# Minibinder design against a SnoaL-like domain-containing protein from Mycobacteriaceae

Target sequence: MTGLWSGRYRAEDVVSGDFVGHWPTRDVHGPAELQAVIDDVRRTFRDLQFVIDVGPLHDGDLVAGRWIGTGATRDGPVRYTGNDIIRIANGAIVEYWNGAARA

Starting binder sequence: NVDEEEELPLYTVRVSFRRENGRTTVRIRIEPNGDVDDSPETERLYERAVDRAFDRLMDIAESLDDPALKIFLMMVGLFGAFIQ

The two are predicted to dock like this:
């Protein structure tokens, strides 16, 4: 049943039309740009693991947490840590701060 | 805790979700279960497998009785965290 729409969890279904994502090197505006980022990341990894190390914590319209991630890529294994902040309004993610760093 | 395996055309998808001692661990593995090449059809089947894996992760997140964890998993599970 849910498999009929395998793309059900696309960016446009999760974030608002005026979404802004803040990555360390650039901002990402709107669901279409975010979806392009997601698509690139998803194709990179065949073996992906992450652990939520701190939180998530929730206060008002904000959710924050720390994660540790590892993955297998074409160029070998990679490891990242991240401290992320997410703002929610009207049931959608409206803003995101990505604090990822290569470890 | 969840450990799921699904065999699709050309690829097997494994998704695990564990929550122990207040820590949450997620793993996604996509492995060939047949001959792979550089053809457009093989690439299409890989993309289908990727979509299915992340759909399962989002379904798991939707089933959680922890709104903050659900939201965090939705964003981290989309995996924009690695790209910049």

All structures and changes in binding described here were predicted computationally, and none was measured in the laboratory.

## The binder's helices

The first candidate made the change F54Y in binder helix 1, where the phenylalanine lay against target R42. Predicted affinity was essentially unchanged, and the starting design remained the running best. The tyrosine touched target W5 instead, an exchange of partners that apparently brought no net gain.

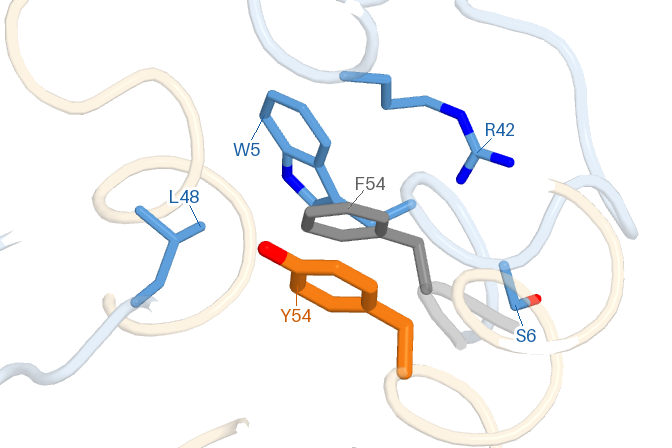
F54Y near target W5, S6, R42 and L48, with the old side chain in gray, the new one in orange and target residues in blue. Each close-up shows one of several predicted models, with close polar atoms joined by dashes; only those that persist from model to model count as bonds in the text.

L78M and F79V were tested together in helix 2, where L78 contacted target I38 and F79 contacted target L48. The pair was expected neither to help nor to hurt and was dropped. M78 reached target V14 as well as I38, and its backbone hydrogen-bonded to target R42, while V79 met target W23. This hydrophobic region seemed able to accept more than one arrangement of nonpolar side chains.

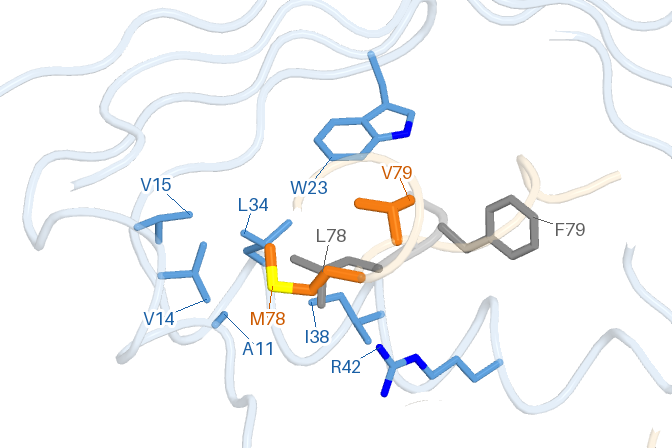
L78M and F79V with target V14, W23, I38 and R42.

The next candidate combined M75I and V76M. Binder M75 rested on target L34, I86, I93 and Y96, and V76 on target F50 and W67. By the model, binding was about as likely as before, so neither change was kept. I75 lost only L34 and M76 retained the valine's partners, which suggested that the hydrophobic packing had largely survived.

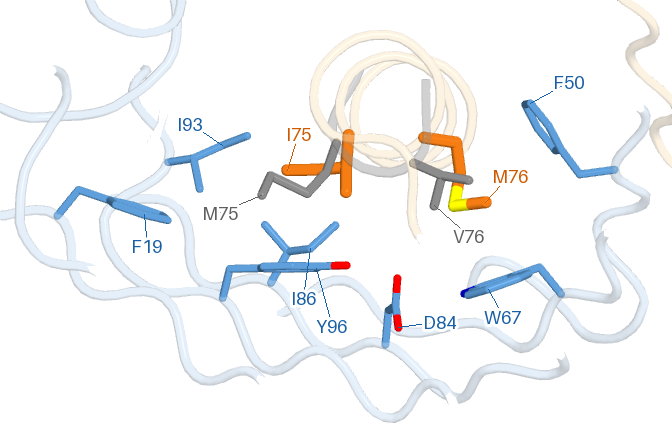
M75I and V76M with target F50, W67, I86, I93 and Y96.

## The loop at position 36 and the helical faces

V36E altered a binder loop residue that had no persistent contact with the target. The change was predicted to boost binding, and this candidate became the running best. The glutamate formed a salt bridge with target R46. The gain probably came from placing a negative charge within reach of an arginine that the valine had left unused.

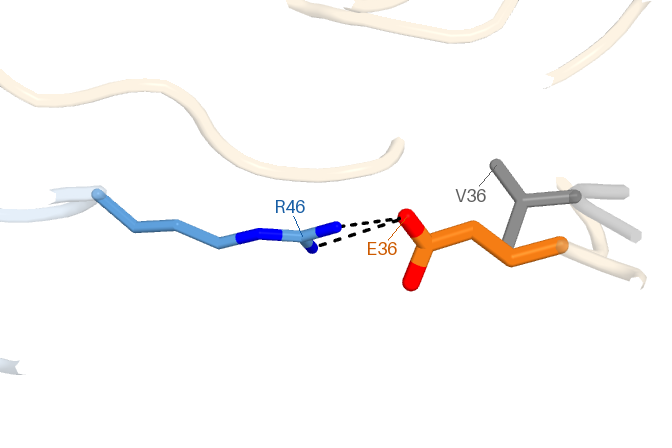
V36E and target R46.

In helix 2, A68E replaced an alanine that sat against target P56, H58 and V63. Predicted affinity held steady, and the alanine was retained. E68 kept those neighbors and added a hydrogen bond to H58. That bond may have done little more than repay the cost of drawing a charged group away from water.

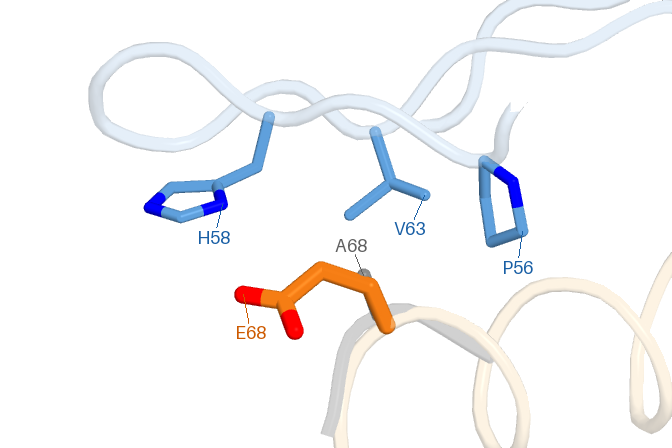
A68E with target P56, H58 and V63.

Another candidate paired the reversion E36V with M75L. E36 had been bridging to target R46, and M75 touched target L34, I86, I93 and Y96. Predicted affinity was lower, and the candidate was rejected. V36 made no lasting contact, and L75 no longer reached L34. Because V36E alone had been favorable, losing its salt bridge was the likely cause, although a contribution from M75L could not be excluded.

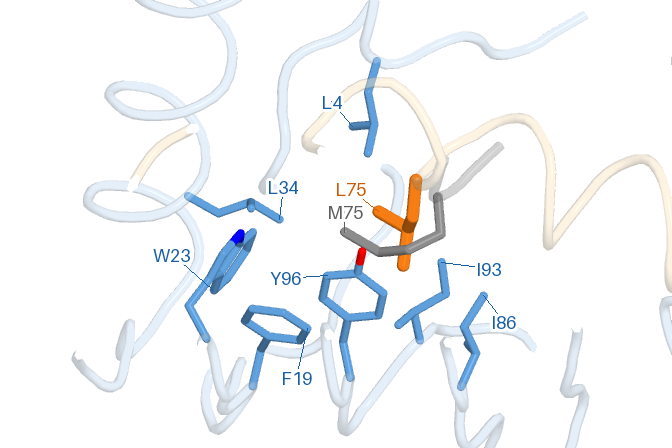
M75L with target L34, I86, I93 and Y96.

Y46W and F54E were introduced together in helix 1. Binder Y46 lay on target R46 and hydrogen-bonded to the backbone of target F45, while F54 contacted target R42 and L48. The combination was expected to hurt and was not carried forward. W46 stayed on R46 without the hydrogen bond. E54 formed a salt bridge with R42 but lost L48, and binder D51 and D55 lost contacts with target G7 and R8. The new charge pairing may not have compensated for the missing aromatic packing, but the two changes could not be separated.

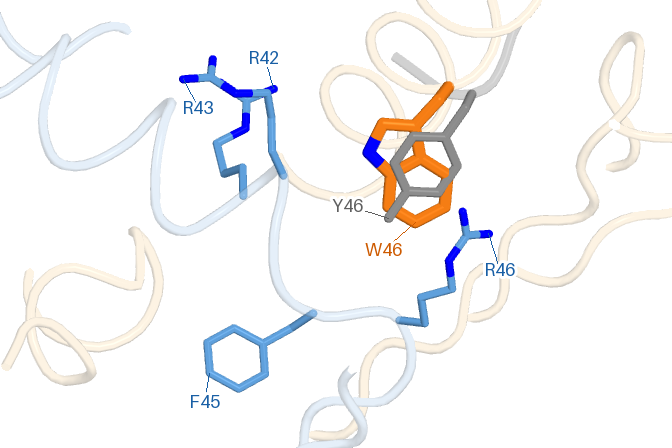
Y46W with target R42, R43, F45 and R46.

E36F put an aromatic ring in place of the loop glutamate that paired with target R46. The model rated this candidate less likely to bind, so E36 stayed. Although aromatic rings can stack against arginine, F36 found no stable partner. With both valine and phenylalanine faring worse than glutamate, the position appeared to reward charge rather than hydrophobic bulk.

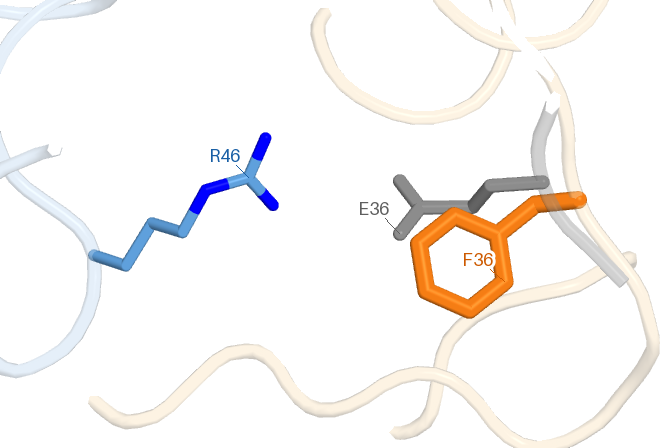
E36F and target R46.

Y46F removed the hydroxyl from the binder tyrosine that contacted target R46 and hydrogen-bonded to the target F45 backbone. No appreciable effect on binding was predicted, and the running best stood. F46 lost the hydrogen bond but lay against target R43 and R46, suggesting that the ring could serve without its hydroxyl.

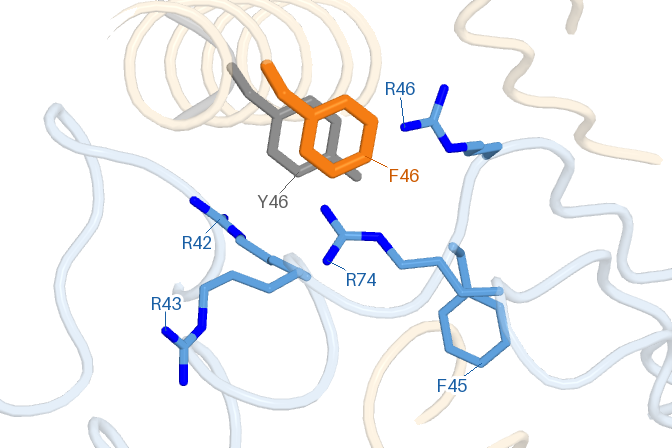
Y46F with target R43, F45 and R46.

## Strand 3 and the helices

One candidate joined T24V, in strand 3, with F54Y. Binder T24 touched target I52 and paired with it through a backbone hydrogen bond, and F54 contacted target R42 and L48. Predicted affinity was higher, and both changes entered the running best. V24 preserved the pairing and packing with I52, while Y54 contacted R42. Valine favors strands and is less polar than threonine, which may suit an isoleucine neighbor. F54Y alone had been neutral in the starting design, hinting at a role for T24V, but that change was never tested by itself.

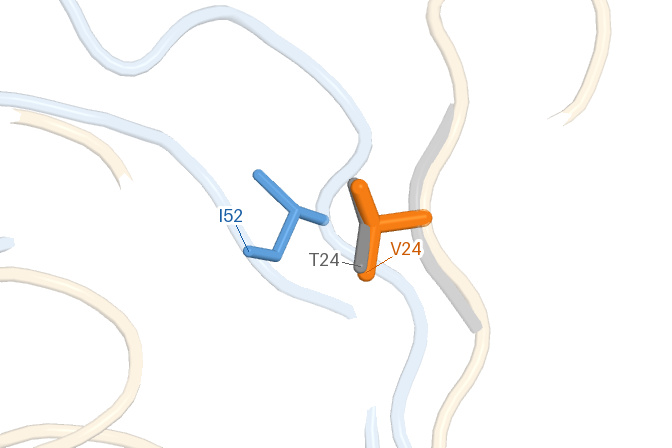
T24V and target I52.

V76M was then tried alone, at a helix 2 position where the valine now touched only target W67. It was expected to make little difference and was set aside. The methionine reached target F50 as well, but extra contact with these aromatic residues seemed to offer no advantage.

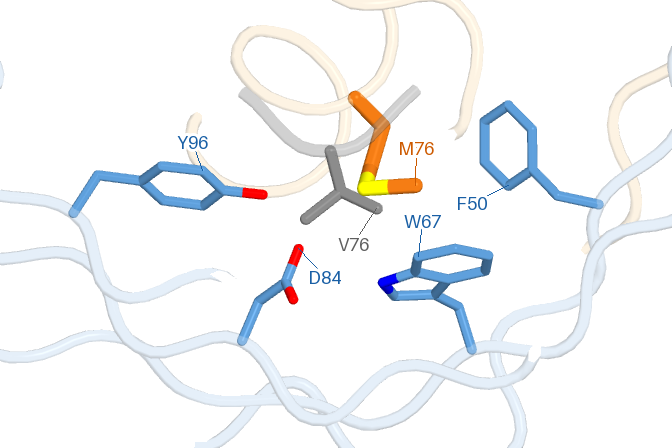
V76M with target F50, W67, D84 and Y96.

M75I was also tested singly, replacing the methionine that contacted target L34, I86, I93 and Y96. The candidate was no more or less likely to bind, by the model, and M75 was kept. I75 again gave up L34, which binder F79 now touched. The site appeared to tolerate a branched hydrophobic residue.

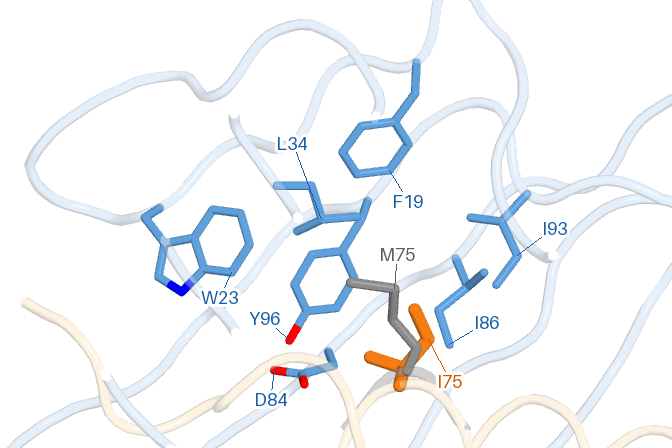
M75I with target L34, I86, I93 and Y96.

E62F and F72Y changed one residue in each helix. Binder E62 lay against target Y9, and F72 nestled among target I52, P56, V63, A64, G65, W67 and D84. Predicted affinity stayed level, and neither change was adopted. F62 remained on Y9. Y72 traded W67 and D84 for target I86 and hydrogen-bonded to the backbone of target G65 and R66. Those bonds may simply have offset the cost of burying a hydroxyl.

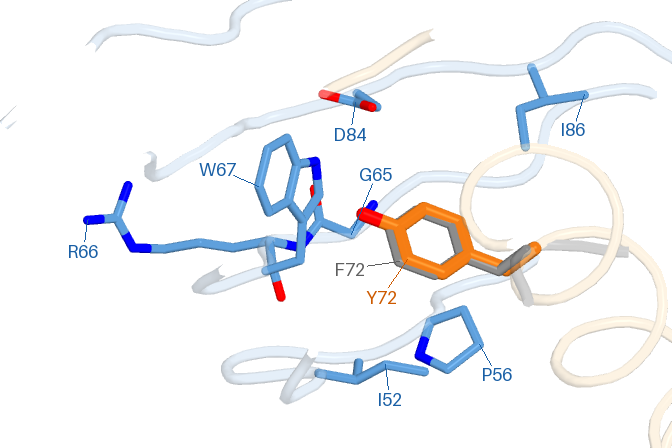
F72Y with target I52, P56, G65, R66, W67 and I86.

Y46F was revisited in the newer running best, where the binder tyrosine contacted only target R46. Once again the change was predicted to leave binding much as it was, and it was not kept. F46 made the same contact, consistent with a dispensable hydroxyl.

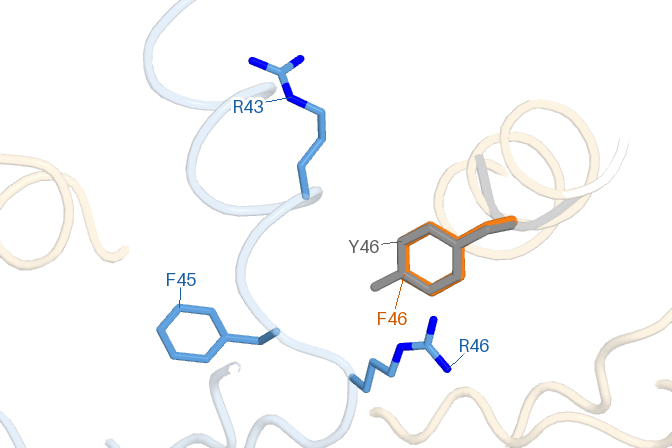
Y46F beside target R43, F45 and R46.

R23K, in strand 3, was combined with F79I. Binder R23 touched target V51 and formed a salt bridge with target D53, whereas F79 had no consistent partner in this design. The model indicated no real shift in affinity, and both changes were dropped. K23 reproduced the arginine's contacts, so either positive side chain seemed adequate. I79 gained contacts with target W23, L34 and I38, to no evident benefit.

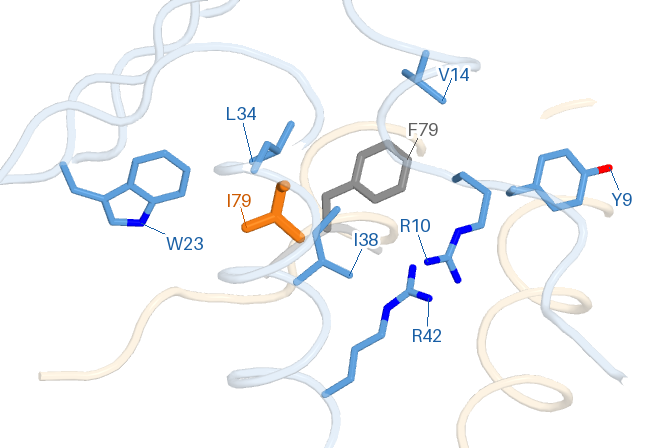
F79I with target W23, L34 and I38.

## The strands and the core of helix 2

In strand 2, Y11F altered a binder residue that only grazed target R46. Binding was expected to be unaffected, and the tyrosine was retained. F11 was just as peripheral, which probably explained why the hydroxyl mattered so little.

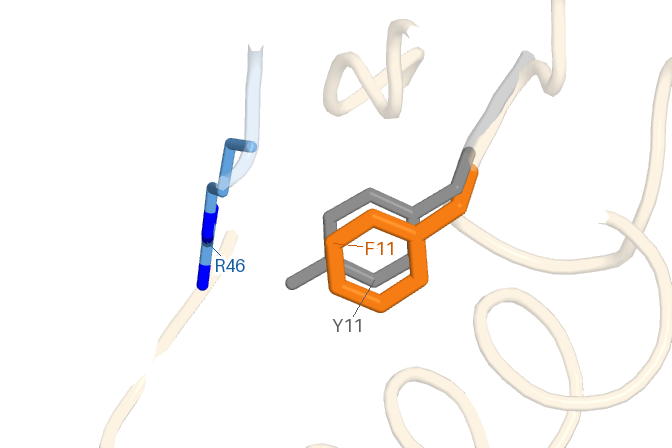
Y11F and target R46.

R27K replaced the strand 3 arginine that formed a salt bridge with target D47 and rested on target Q49. The change was predicted to diminish binding and was discarded. K27 kept Q49 but lost the salt bridge, and the backbone hydrogen bond between binder I30 and target R46 also disappeared. Arginine's longer reach and broad charged group may have been needed to engage D47 and steady the paired strands.

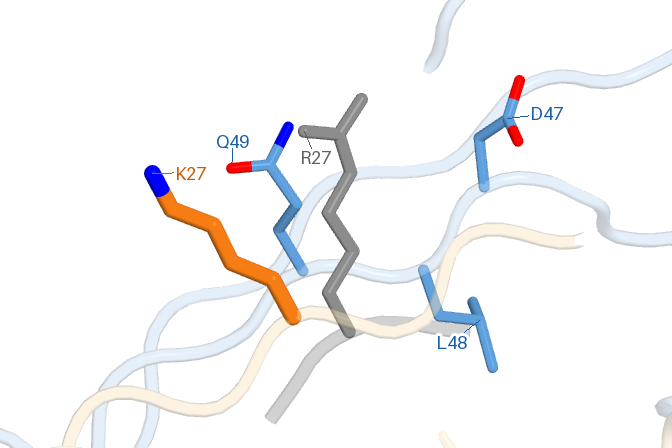
R27K with target D47, L48 and Q49.

F72A removed the helix 2 ring surrounded by target I52, P56, V63, A64, G65, W67 and D84. Predicted affinity fell, and F72 remained in the running best. The alanine reached only P56, presumably leaving a cavity that either phenylalanine or tyrosine could fill.

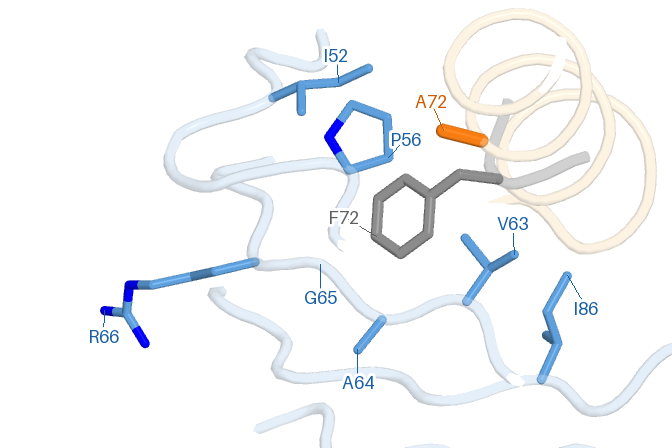
F72A with target I52, P56, V63, A64 and G65.

V76A shortened the helix 2 residue that contacted target W67. By the model, this candidate was more likely to bind, and it became the running best. A76 merely brushed target F50, W67, D84 and Y96, so its own contacts did not explain the gain. Elsewhere, the backbone of binder G80 gained a hydrogen bond to target N98, and binder I83 exchanged target Y80 for W23. Alanine favors helices more than valine does, and its small size may have let the helix settle in a way that neither valine nor methionine allowed.

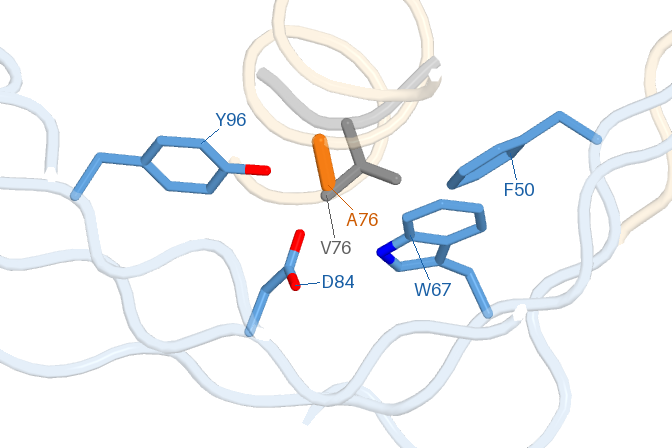
V76A with target F50, W67, D84 and Y96.

## The resulting interface

The best design overall carried T24V, V36E, F54Y and V76A. Its predicted binding was far better than that of the starting design, and the model was confident in its interface.

Final binder sequence: NVDEEEELPLYTVRVSFRRENGRVTVRIRIEPNGDEDDSPETERLYERAVDRAYDRLMDIAESLDDPALKIFLMMAGLFGAFIQ

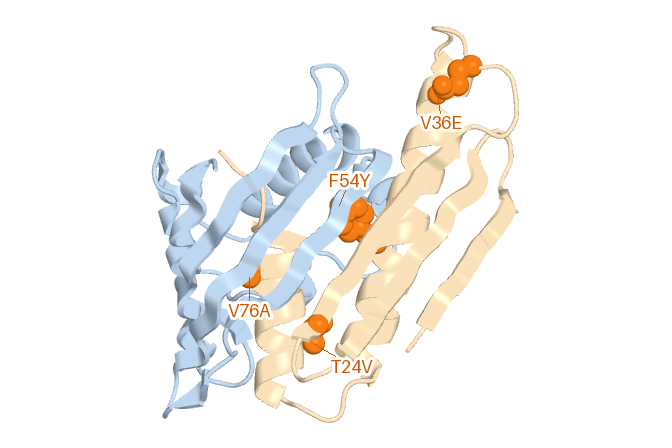
The final complex, with the target in pale blue, the binder in pale orange and side chains that differ from the start as orange spheres.

The predictions favored a binder that paired strand 3 with the target backbone at R46, L48, F50 and I52 and matched the charges along that edge. This meant glutamate at binder position 36 for target R46, arginine at 27 for target D47, and arginine or lysine at 23 for target D53. Valine at 24 was favored in combination with tyrosine at 54. In helix 1, phenylalanine or tyrosine suited positions 46 and 54, next to the target's arginines.

Helix 2 and the loop after it supplied the hydrophobic packing, through binder I71, F72, M75, F79, F82 and I83. The model preferred a large aromatic residue at 72 and a small alanine at 76, while 75, 78 and 79 tolerated other nonpolar side chains. It disfavored valine or phenylalanine at 36, lysine at 27, alanine at 72, and tryptophan at 46 combined with glutamate at 54. Extra hydrogen bonds or hydrophobic contacts did not reliably raise predicted affinity.